Student: The target is a DinB-like domain-containing protein from Bacillales, possibly one domain of a longer chain, with this sequence: MSEKEQLLSEYGEWIDRVKELADRDETLWSTPLAEGKWTVREVVCHIFRWDEYFFAEAIEKIARGEAPTSEHLNYDEFNENARDYAKASTTEDLVRQTIAAREQLIEAIRSMPEDVYDGDYTDKDGHPFKVAQFIKDFIWHDKHHLRQLELIG
The starting binder, a minibinder of 92 residues, is: QDAEFLLNLDGKSLTDAELEFVLENIDEALEVIRKFLEKNGVKDVEKILKKLKEFAEEVKESKDPEEEEELRELLNMIFSSGGGNVLQIFSN

This is the structural model for those sequences.
Amino acid sequence: MSEKEQLLSEYGEWIDRVKELADRDETLWSTPLAEGKWTVREVVCHIFRWDEYFFAEAIEKIARGEAPTSEHLNYDEFNENARDYAKASTTEDLVRQTIAAREQLIEAIRSMPEDVYDGDYTDKDGHPFKVAQFIKDFIWHDKHHLRQLELIG
Amino acid sequence: QDAEFLLNLDGKSLTDAELEFVLENIDEALEVIRKFLEKNGVKDVEKILKKLKEFAEEVKESKDPEEEEELRELLNMIFSSGGGNVLQIFSN
Repeated sequence: MSEKEQLLSEYGEWIDRVKELADRDETLWSTPLAEGKWTVREVVCHIFRWDEYFFAEAIEKIARGEAPTSEHLNYDEFNENARDYAKASTTEDLVRQTIAAREQLIEAIRSMPEDVYDGDYTDKDGHPFKVAQFIKDFIWHDKHHLRQLELIG
Repeated sequence: QDAEFLLNLDGKSLTDAELEFVLENIDEALEVIRKFLEKNGVKDVEKILKKLKEFAEEVKESKDPEEEEELRELLNMIFSSGGGNVLQIFSN
């Protein structure tokens, strides 16, 4: 299995975990990960909104032969907007949206020719962007939150 | 031994001894990370360092092998990627 295929397999594990969470009741979804921390719903939405952002501002553009336009955001502001989104959404809608957003990223990356996937890109801030490193970073991010979710179990 | 080994990982994961050194010398390790992030033009360095410190202290107190492995992987990722996405990773 190539490194790309292995990374995409790991990156897709989030989808499997969201499907398992979808079978859980609203009590779990409303549970903070720890005292004073985000709820399960808010964490799922947080990952969903970042997936949307990076699809639109990086992966979709690279797949079309364009430079990424991702940039350093005010992350506290972005994350608070994700929490507001979570409050206005049903669990059913969040599950559907979260799965669709990750599937879209995976399919776009899987369909990239090897030279596009391996390309050297520069984001809007002038920082290097590599598709493989993006996947690795967000696999770590998924696992970080999933470990916390498993503890409340 | 000092924390400067972090700058020379070259894609290798920290050894158990190196991770233990980081956990026993968190502030020294954070200063090396600060220099690295600043050199790479990373924004919000102080916020990143605050989150890293909180996480490293948690790992040190818990002594949970899974959290130790999470910190090891995080450090490897920072020094492999230049640290540009670290802050959204700690957004909770």
Where does the binder sit, and how far can we trust what we say about it?

Tutor: It sits mostly against target helices. The site mixes aromatic residues (W50, F54, Y75, F138, W140) with acids (D76, D125, D137), several histidines and a basic residue, R147. On the binder, K43 and K47 pair with the target's D125 and D76, E70 pairs with R147, and L74, M77, L87, I89 and F90 supply much of the apolar contact. Structures and outcomes alike are computed by a prediction model; no experiment has checked them.

Student: Start with helix 5 of the binder. What does E66D do?

Tutor: This mutant is predicted to leave binding about the same, so the starting design remains the incumbent. E66 only grazes the target's R147, and D66 has no lasting contact. Aspartate keeps the charge on a shorter side chain, and there is probably little here to lose.

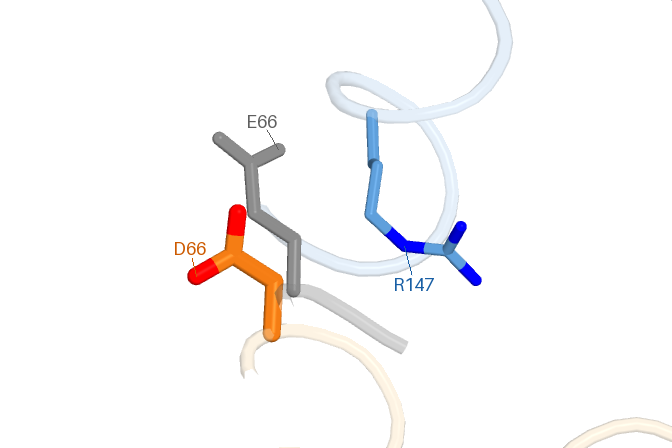
Close-up of E66D, with the old side chain in gray, the new one in orange and the target's R147 in blue. In every panel, a dashed line is a polar contact in that particular model; the text goes by what most predictions agree on, which may be fewer bonds.

Student: Next, a double mutant, K39E with K50E, on helices 3 and 4. Two charges flip at once.

Tutor: Predicted binding hardly moves, and the incumbent stays. Neither position touches the target steadily before or after, which probably explains the indifference. The binder's E54 does gain a salt bridge with the target's K37, without visible benefit.

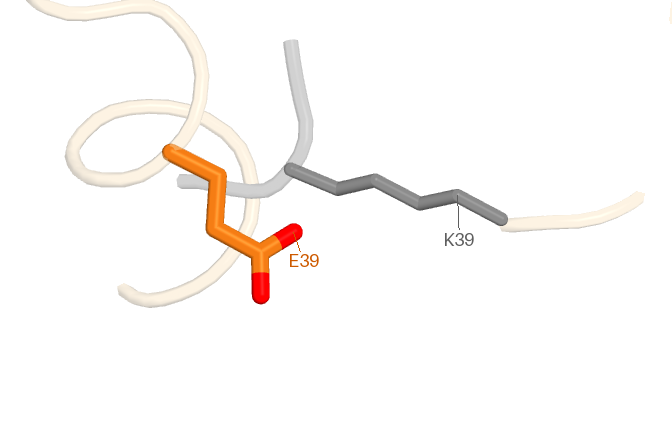
Close-up of K39E, where no target residue is close enough to be drawn.

Student: On helix 6, what about N85I?

Tutor: No clear change in predicted binding, so N85 stays. Asparagine hydrogen-bonds to the target's D137. Isoleucine gives that up but rests against F54, F129, F134, D137 and F138. Apolar contact gained may simply offset polar contact lost.

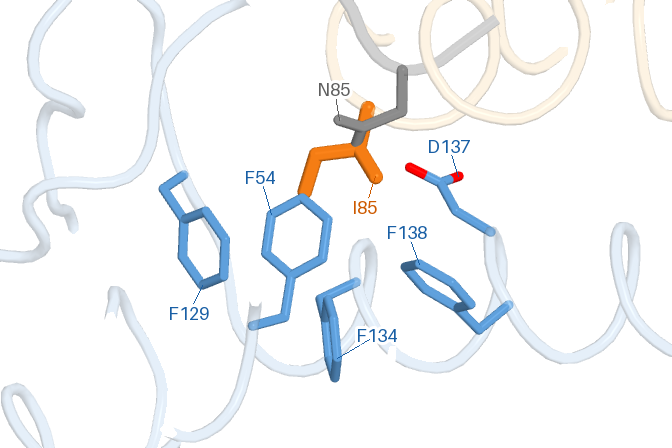
Close-up of N85I with the target's F54, F129, F134, D137 and F138.

Student: Same position, different chemistry: N85R?

Tutor: This substitution is predicted to strengthen binding, and it becomes the incumbent. R85 forms a salt bridge with the target's D137 while its long side chain lies against F54, F129 and F134. Arginine can offer charge and apolar contact together, which likely suits an acid set among aromatics.

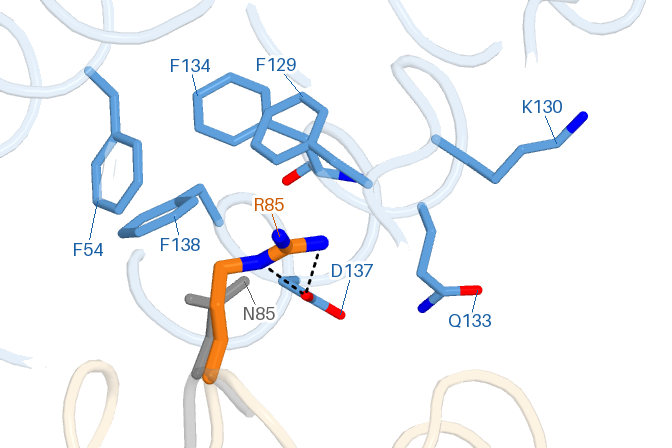
Close-up of N85R with the target's F54, F129, K130, Q133, F134, D137 and F138.

Student: From that incumbent, the next mutant combines L74I and R85L.

Tutor: It is predicted to weaken binding by a large margin, and it is dropped. I74 still touches the target's W140. L85 keeps contact with F54, F134 and D137 but, being uncharged, loses the salt bridge. Around them, E67 loses its contacts with R147, and E70 its backbone hydrogen bond to W140. Losing the charge at 85 may matter, but the two edits come together, so the blame can't be divided.

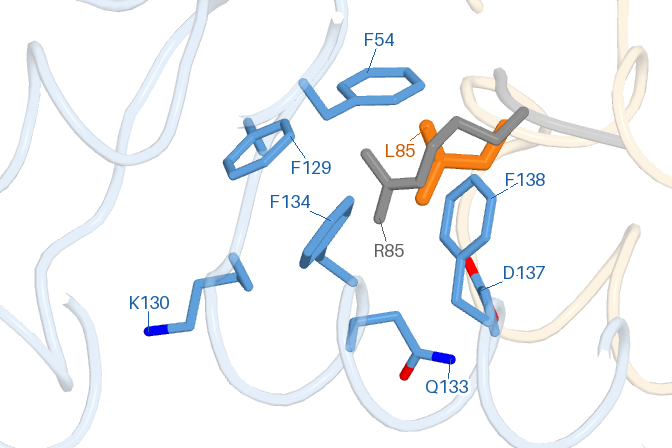
Close-up of R85L with the target's F54, F129, K130, Q133, F134, D137 and F138.

Student: Another pair: K47W on helix 4 and L87N on helix 6?

Tutor: Again predicted to weaken binding greatly, so both are dropped. K47 has a salt bridge with the target's D76, whereas W47 only brushes that residue. N87 still touches Y75 and adds a hydrogen bond to H72. An uncharged tryptophan can't replace lysine's pairing with an acid, which may be part of the cost, though the pair leaves each share unknown.

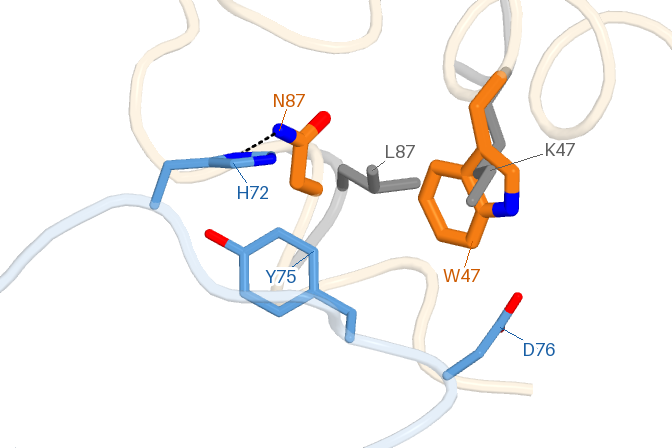
Close-up of K47W and L87N with the target's H72, Y75 and D76.

Student: E67A removes a charged side chain from helix 5. Does it matter?

Tutor: Apparently not: predicted binding is about the same, and E67 stays in the incumbent. That is instructive, because E67 has both contact and a salt bridge with the target's R147, and alanine loses nearly all of it. E70 also pairs with R147 in the starting model, so this second partner may be expendable.

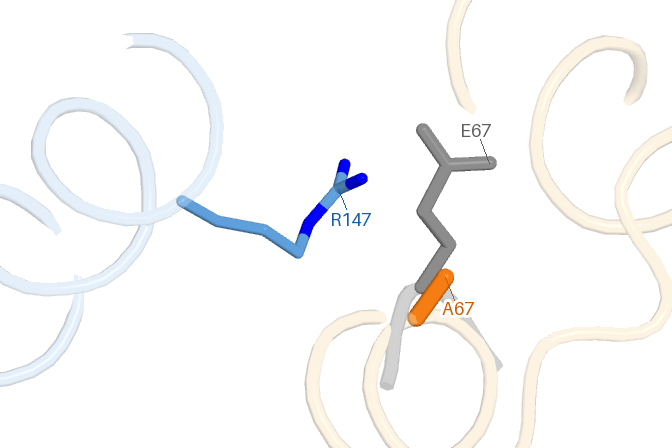
Close-up of E67A with the target's R147.

Student: And K43N, in the loop before helix 4?

Tutor: This one is predicted to weaken binding, so K43 stays. Lysine lies against the target's H72 and forms a salt bridge with D125; asparagine keeps only the first. The missing positive charge is the likeliest reason, although Q88 also loses contact with F54 and F138.

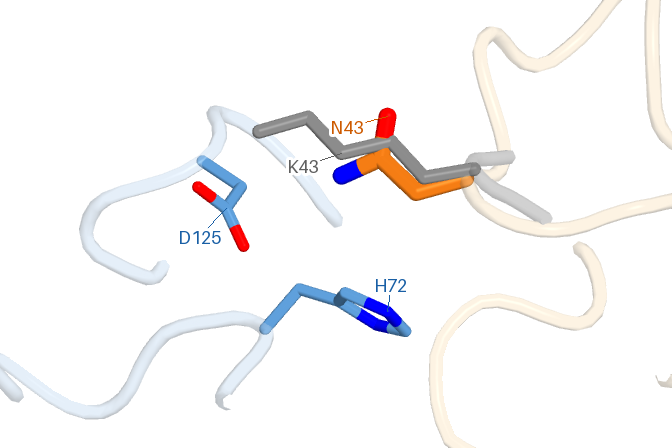
Close-up of K43N with the target's H72 and D125.

Student: What happens with S81P, in the loop between helices 5 and 6?

Tutor: It is predicted to strengthen binding, and P81 joins R85 in the incumbent. The direct contact actually shrinks, since S81 touches the target's Q133 and P81 scarcely does. Nearby, G84 gains a backbone hydrogen bond to D137, and R85 trades its D137 salt bridge for one with D123 plus a side-chain hydrogen bond to the backbone of P128. Proline restricts the chain, so it may steady this loop, but the contacts don't prove that.

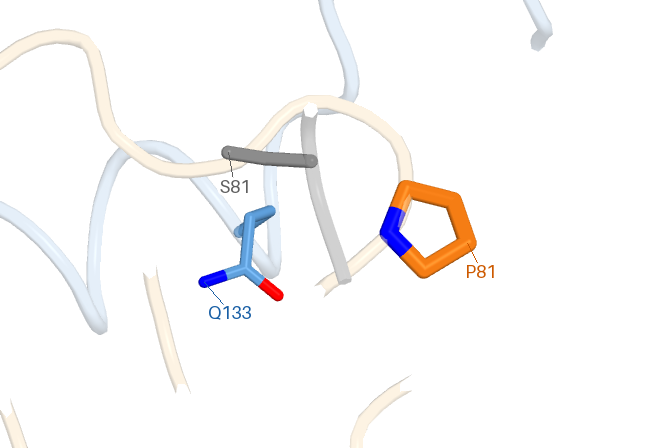
Close-up of S81P with the target's Q133.

Student: Now that the surroundings of R85 have shifted, is R85N tolerated?

Tutor: No, it is predicted to weaken binding, and R85 is kept. Arginine contacts F54 and F129, pairs with D123 and bonds to P128's backbone; asparagine only skims D137. It is too short and uncharged to stand in, which probably accounts for the loss. This agrees with the earlier gain from N85R.

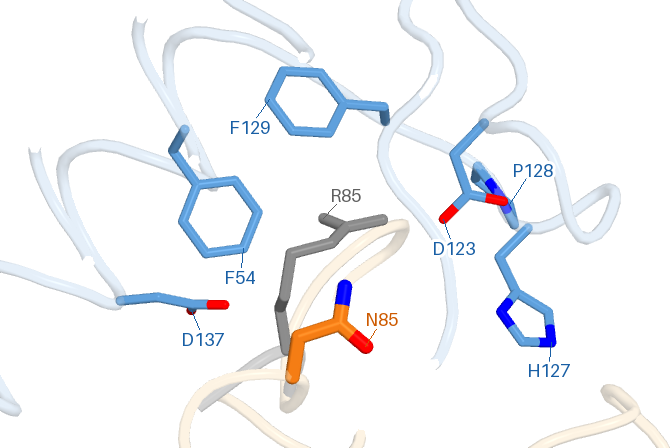
Close-up of R85N with the target's F54, D123, H127, P128, F129 and D137.

Student: I89M, also on helix 6, swaps one apolar residue for another.

Tutor: Predicted binding stays about level, and I89 remains. Both side chains sit against the target's W50, Y75 and F138, though methionine loses H141. Similar apolar character likely makes them near equivalents.

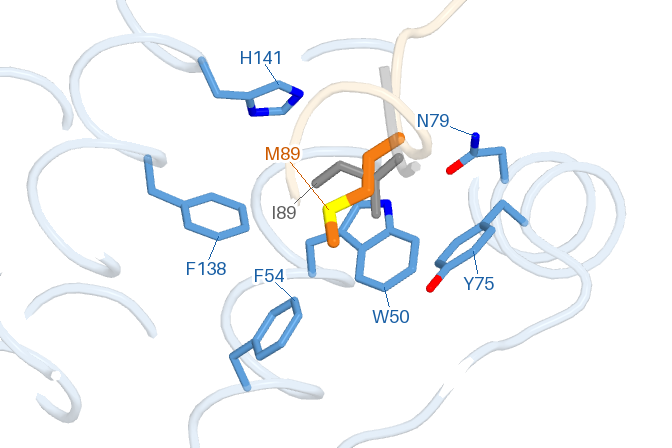
Close-up of I89M with the target's W50, F54, Y75, N79, F138 and H141.

Student: On helix 5, M77F adds an aromatic ring. Good or bad?

Tutor: It is predicted to weaken binding by a large margin, so M77 stays. F77 touches the same target residues as before, D137 and W140, so its own contacts don't explain the fall. The backbone hydrogen bonds from E70 to W140 and from G84 to D137 do vanish; the rigid ring may fit poorly and disturb its neighbors.

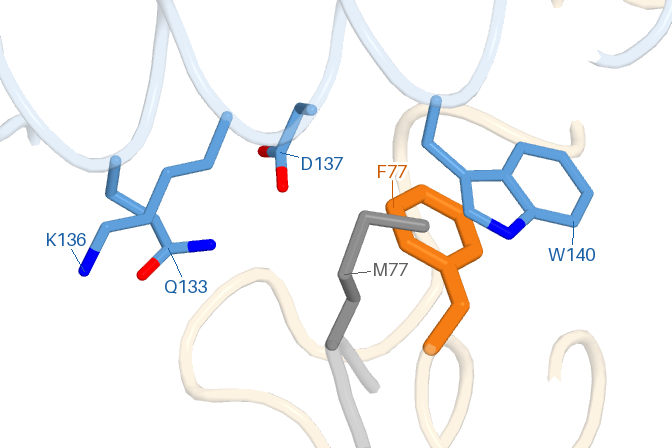
Close-up of M77F with the target's Q133, K136, D137 and W140.

Student: Then E70Y together with V86N, on helices 5 and 6?

Tutor: This double mutant is also predicted to weaken binding greatly, and neither edit is kept. Y70 still meets the target's W140 and H144 but loses the salt bridge with R147. N86 gains a hydrogen bond to D137, yet gives up contact with W140 and H141. Less charge pairing and less apolar contact could both contribute; the pair can't say which dominates.

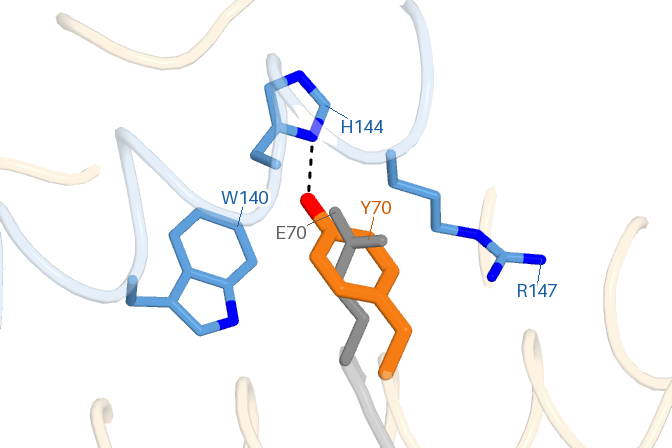
Close-up of E70Y with the target's W140, H144 and R147.

Student: If E70 pairs with R147, E70R sounds risky. Here it comes with L74M.

Tutor: Yet predicted binding is about unchanged, and E70 and L74 stay. R70 places a positive charge near the target's R147, normally unfavorable, but keeps the backbone hydrogen bond to W140. M74 still covers W140. The contacts don't show why the lost salt bridge costs so little, and one edit may be masking the other.

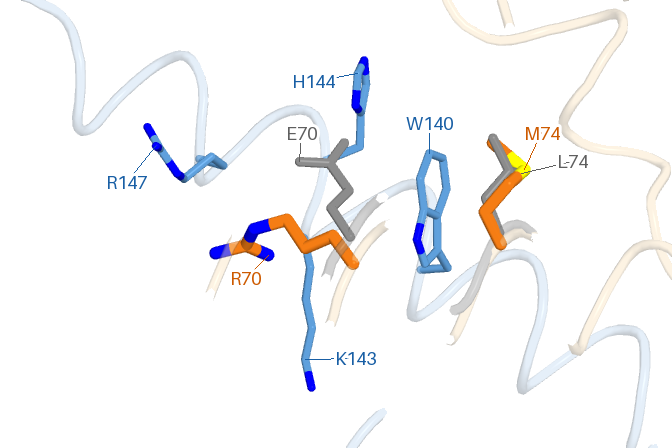
Close-up of E70R and L74M with the target's W140, K143, H144 and R147.

Student: And E73G with F90L, one on helix 5 and one in the C-terminal loop?

Tutor: No clear change is predicted, so the incumbent holds. Position 73 only grazes the target's W140 either way. F90 touches W140 and H144, while L90 keeps just W140. I89 gains backbone hydrogen bonds to H46 and N79, which may help balance that loss.

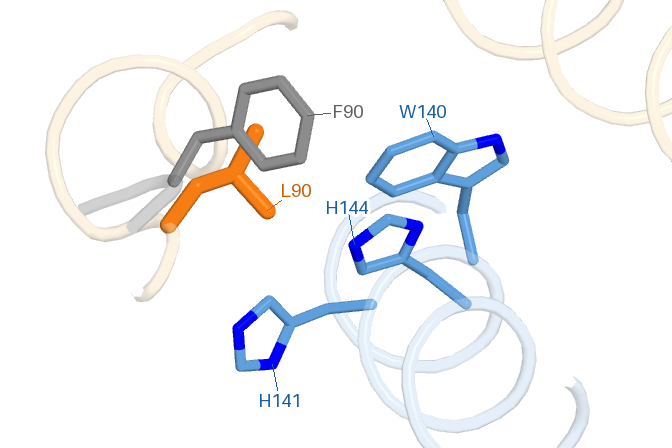
Close-up of F90L with the target's W140, H141 and H144.

Student: The next mutant pairs G41K, in a loop, with Q88M, on helix 6.

Tutor: It is predicted to strengthen binding, and both substitutions enter the incumbent. Q88 hydrogen-bonds to the target's H72 and Y75; M88 gives up those bonds and lies against both residues instead. K41 gains a hydrogen bond to H127, but through its backbone, not its charged side chain. Apolar contact may suit position 88 better, though the gain belongs to the pair.

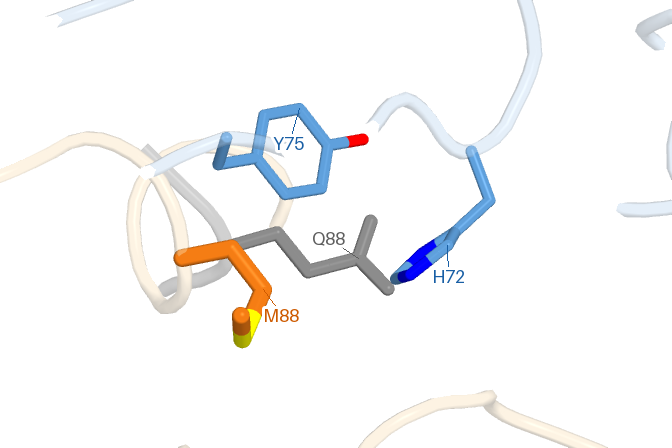
Close-up of Q88M with the target's H72 and Y75.

Student: From there, E67A returns, now with M77L.

Tutor: Predicted binding stays about the same, so E67 and M77 remain. E67 has no lasting contact in this incumbent, so alanine has little to remove. L77 still touches the target's D137 and W140 and adds K136. Leucine is apolar and, unlike phenylalanine, has no ring, which may be why it is tolerated.

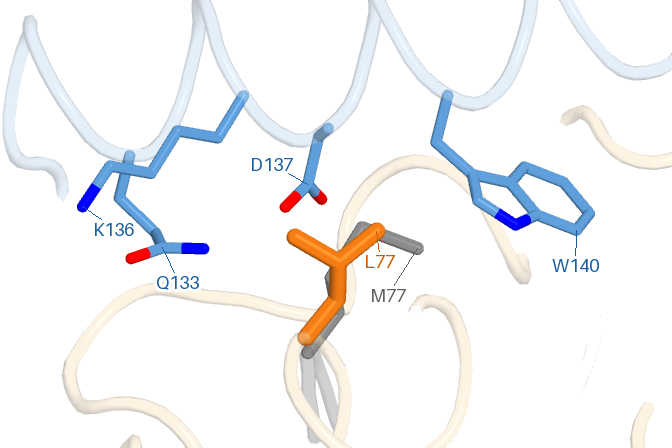
Close-up of M77L with the target's Q133, K136, D137 and W140.

Student: So which design stands at the end?

Tutor: The one carrying G41K, S81P, N85R and Q88M. Its binding is predicted to be far stronger than the starting design's, with a confidently modelled interface. Its sequence is: QDAEFLLNLDGKSLTDAELEFVLENIDEALEVIRKFLEKNKVKDVEKILKKLKEFAEEVKESKDPEEEEELRELLNMIFSPGGGRVLMIFSN

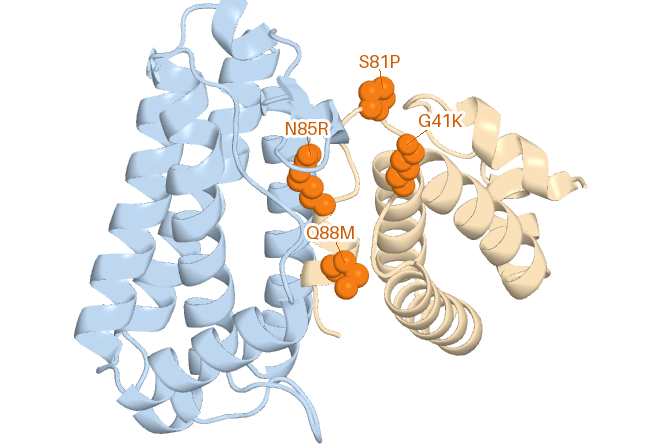
The whole final complex, with the target in pale blue, the binder in pale orange and the side chains that differ from the start as orange spheres.

Student: What does this target want from a binder?

Tutor: The predictions favor positive charge facing its acids. Position 85 is the clearest case: arginine beats asparagine in two settings, reaching D123 or D137 while lying along F54 and F129. Position 43 favors lysine, near D125, over asparagine. Lysine at 47 suits D76, but its value is less certain because K47W is tried only alongside L87N.

Around W140, Y75 and F138, they favor apolar side chains without excess bulk. At 77, methionine works, leucine seems acceptable, and phenylalanine is the one to avoid. At 89, isoleucine and methionine do equally well. Methionine at 88 is promising, though tested only with G41K, and leucine seems tolerable at 90. Keeping 86 and 87 apolar is prudent rather than proven, since asparagine at either is tried only within a pair.

Proline at 81 is favored even though it touches little, a reminder that a loop can matter without direct contact. Near R147, a salt bridge is no guarantee of gain: E67 can become alanine, and even E70R, beside L74M, costs nothing clear. Tyrosine at 70 remains doubtful, because it is tried only with V86N. So spend effort first on 85, 43, 77 and 81, and treat lessons from paired edits as leads to separate.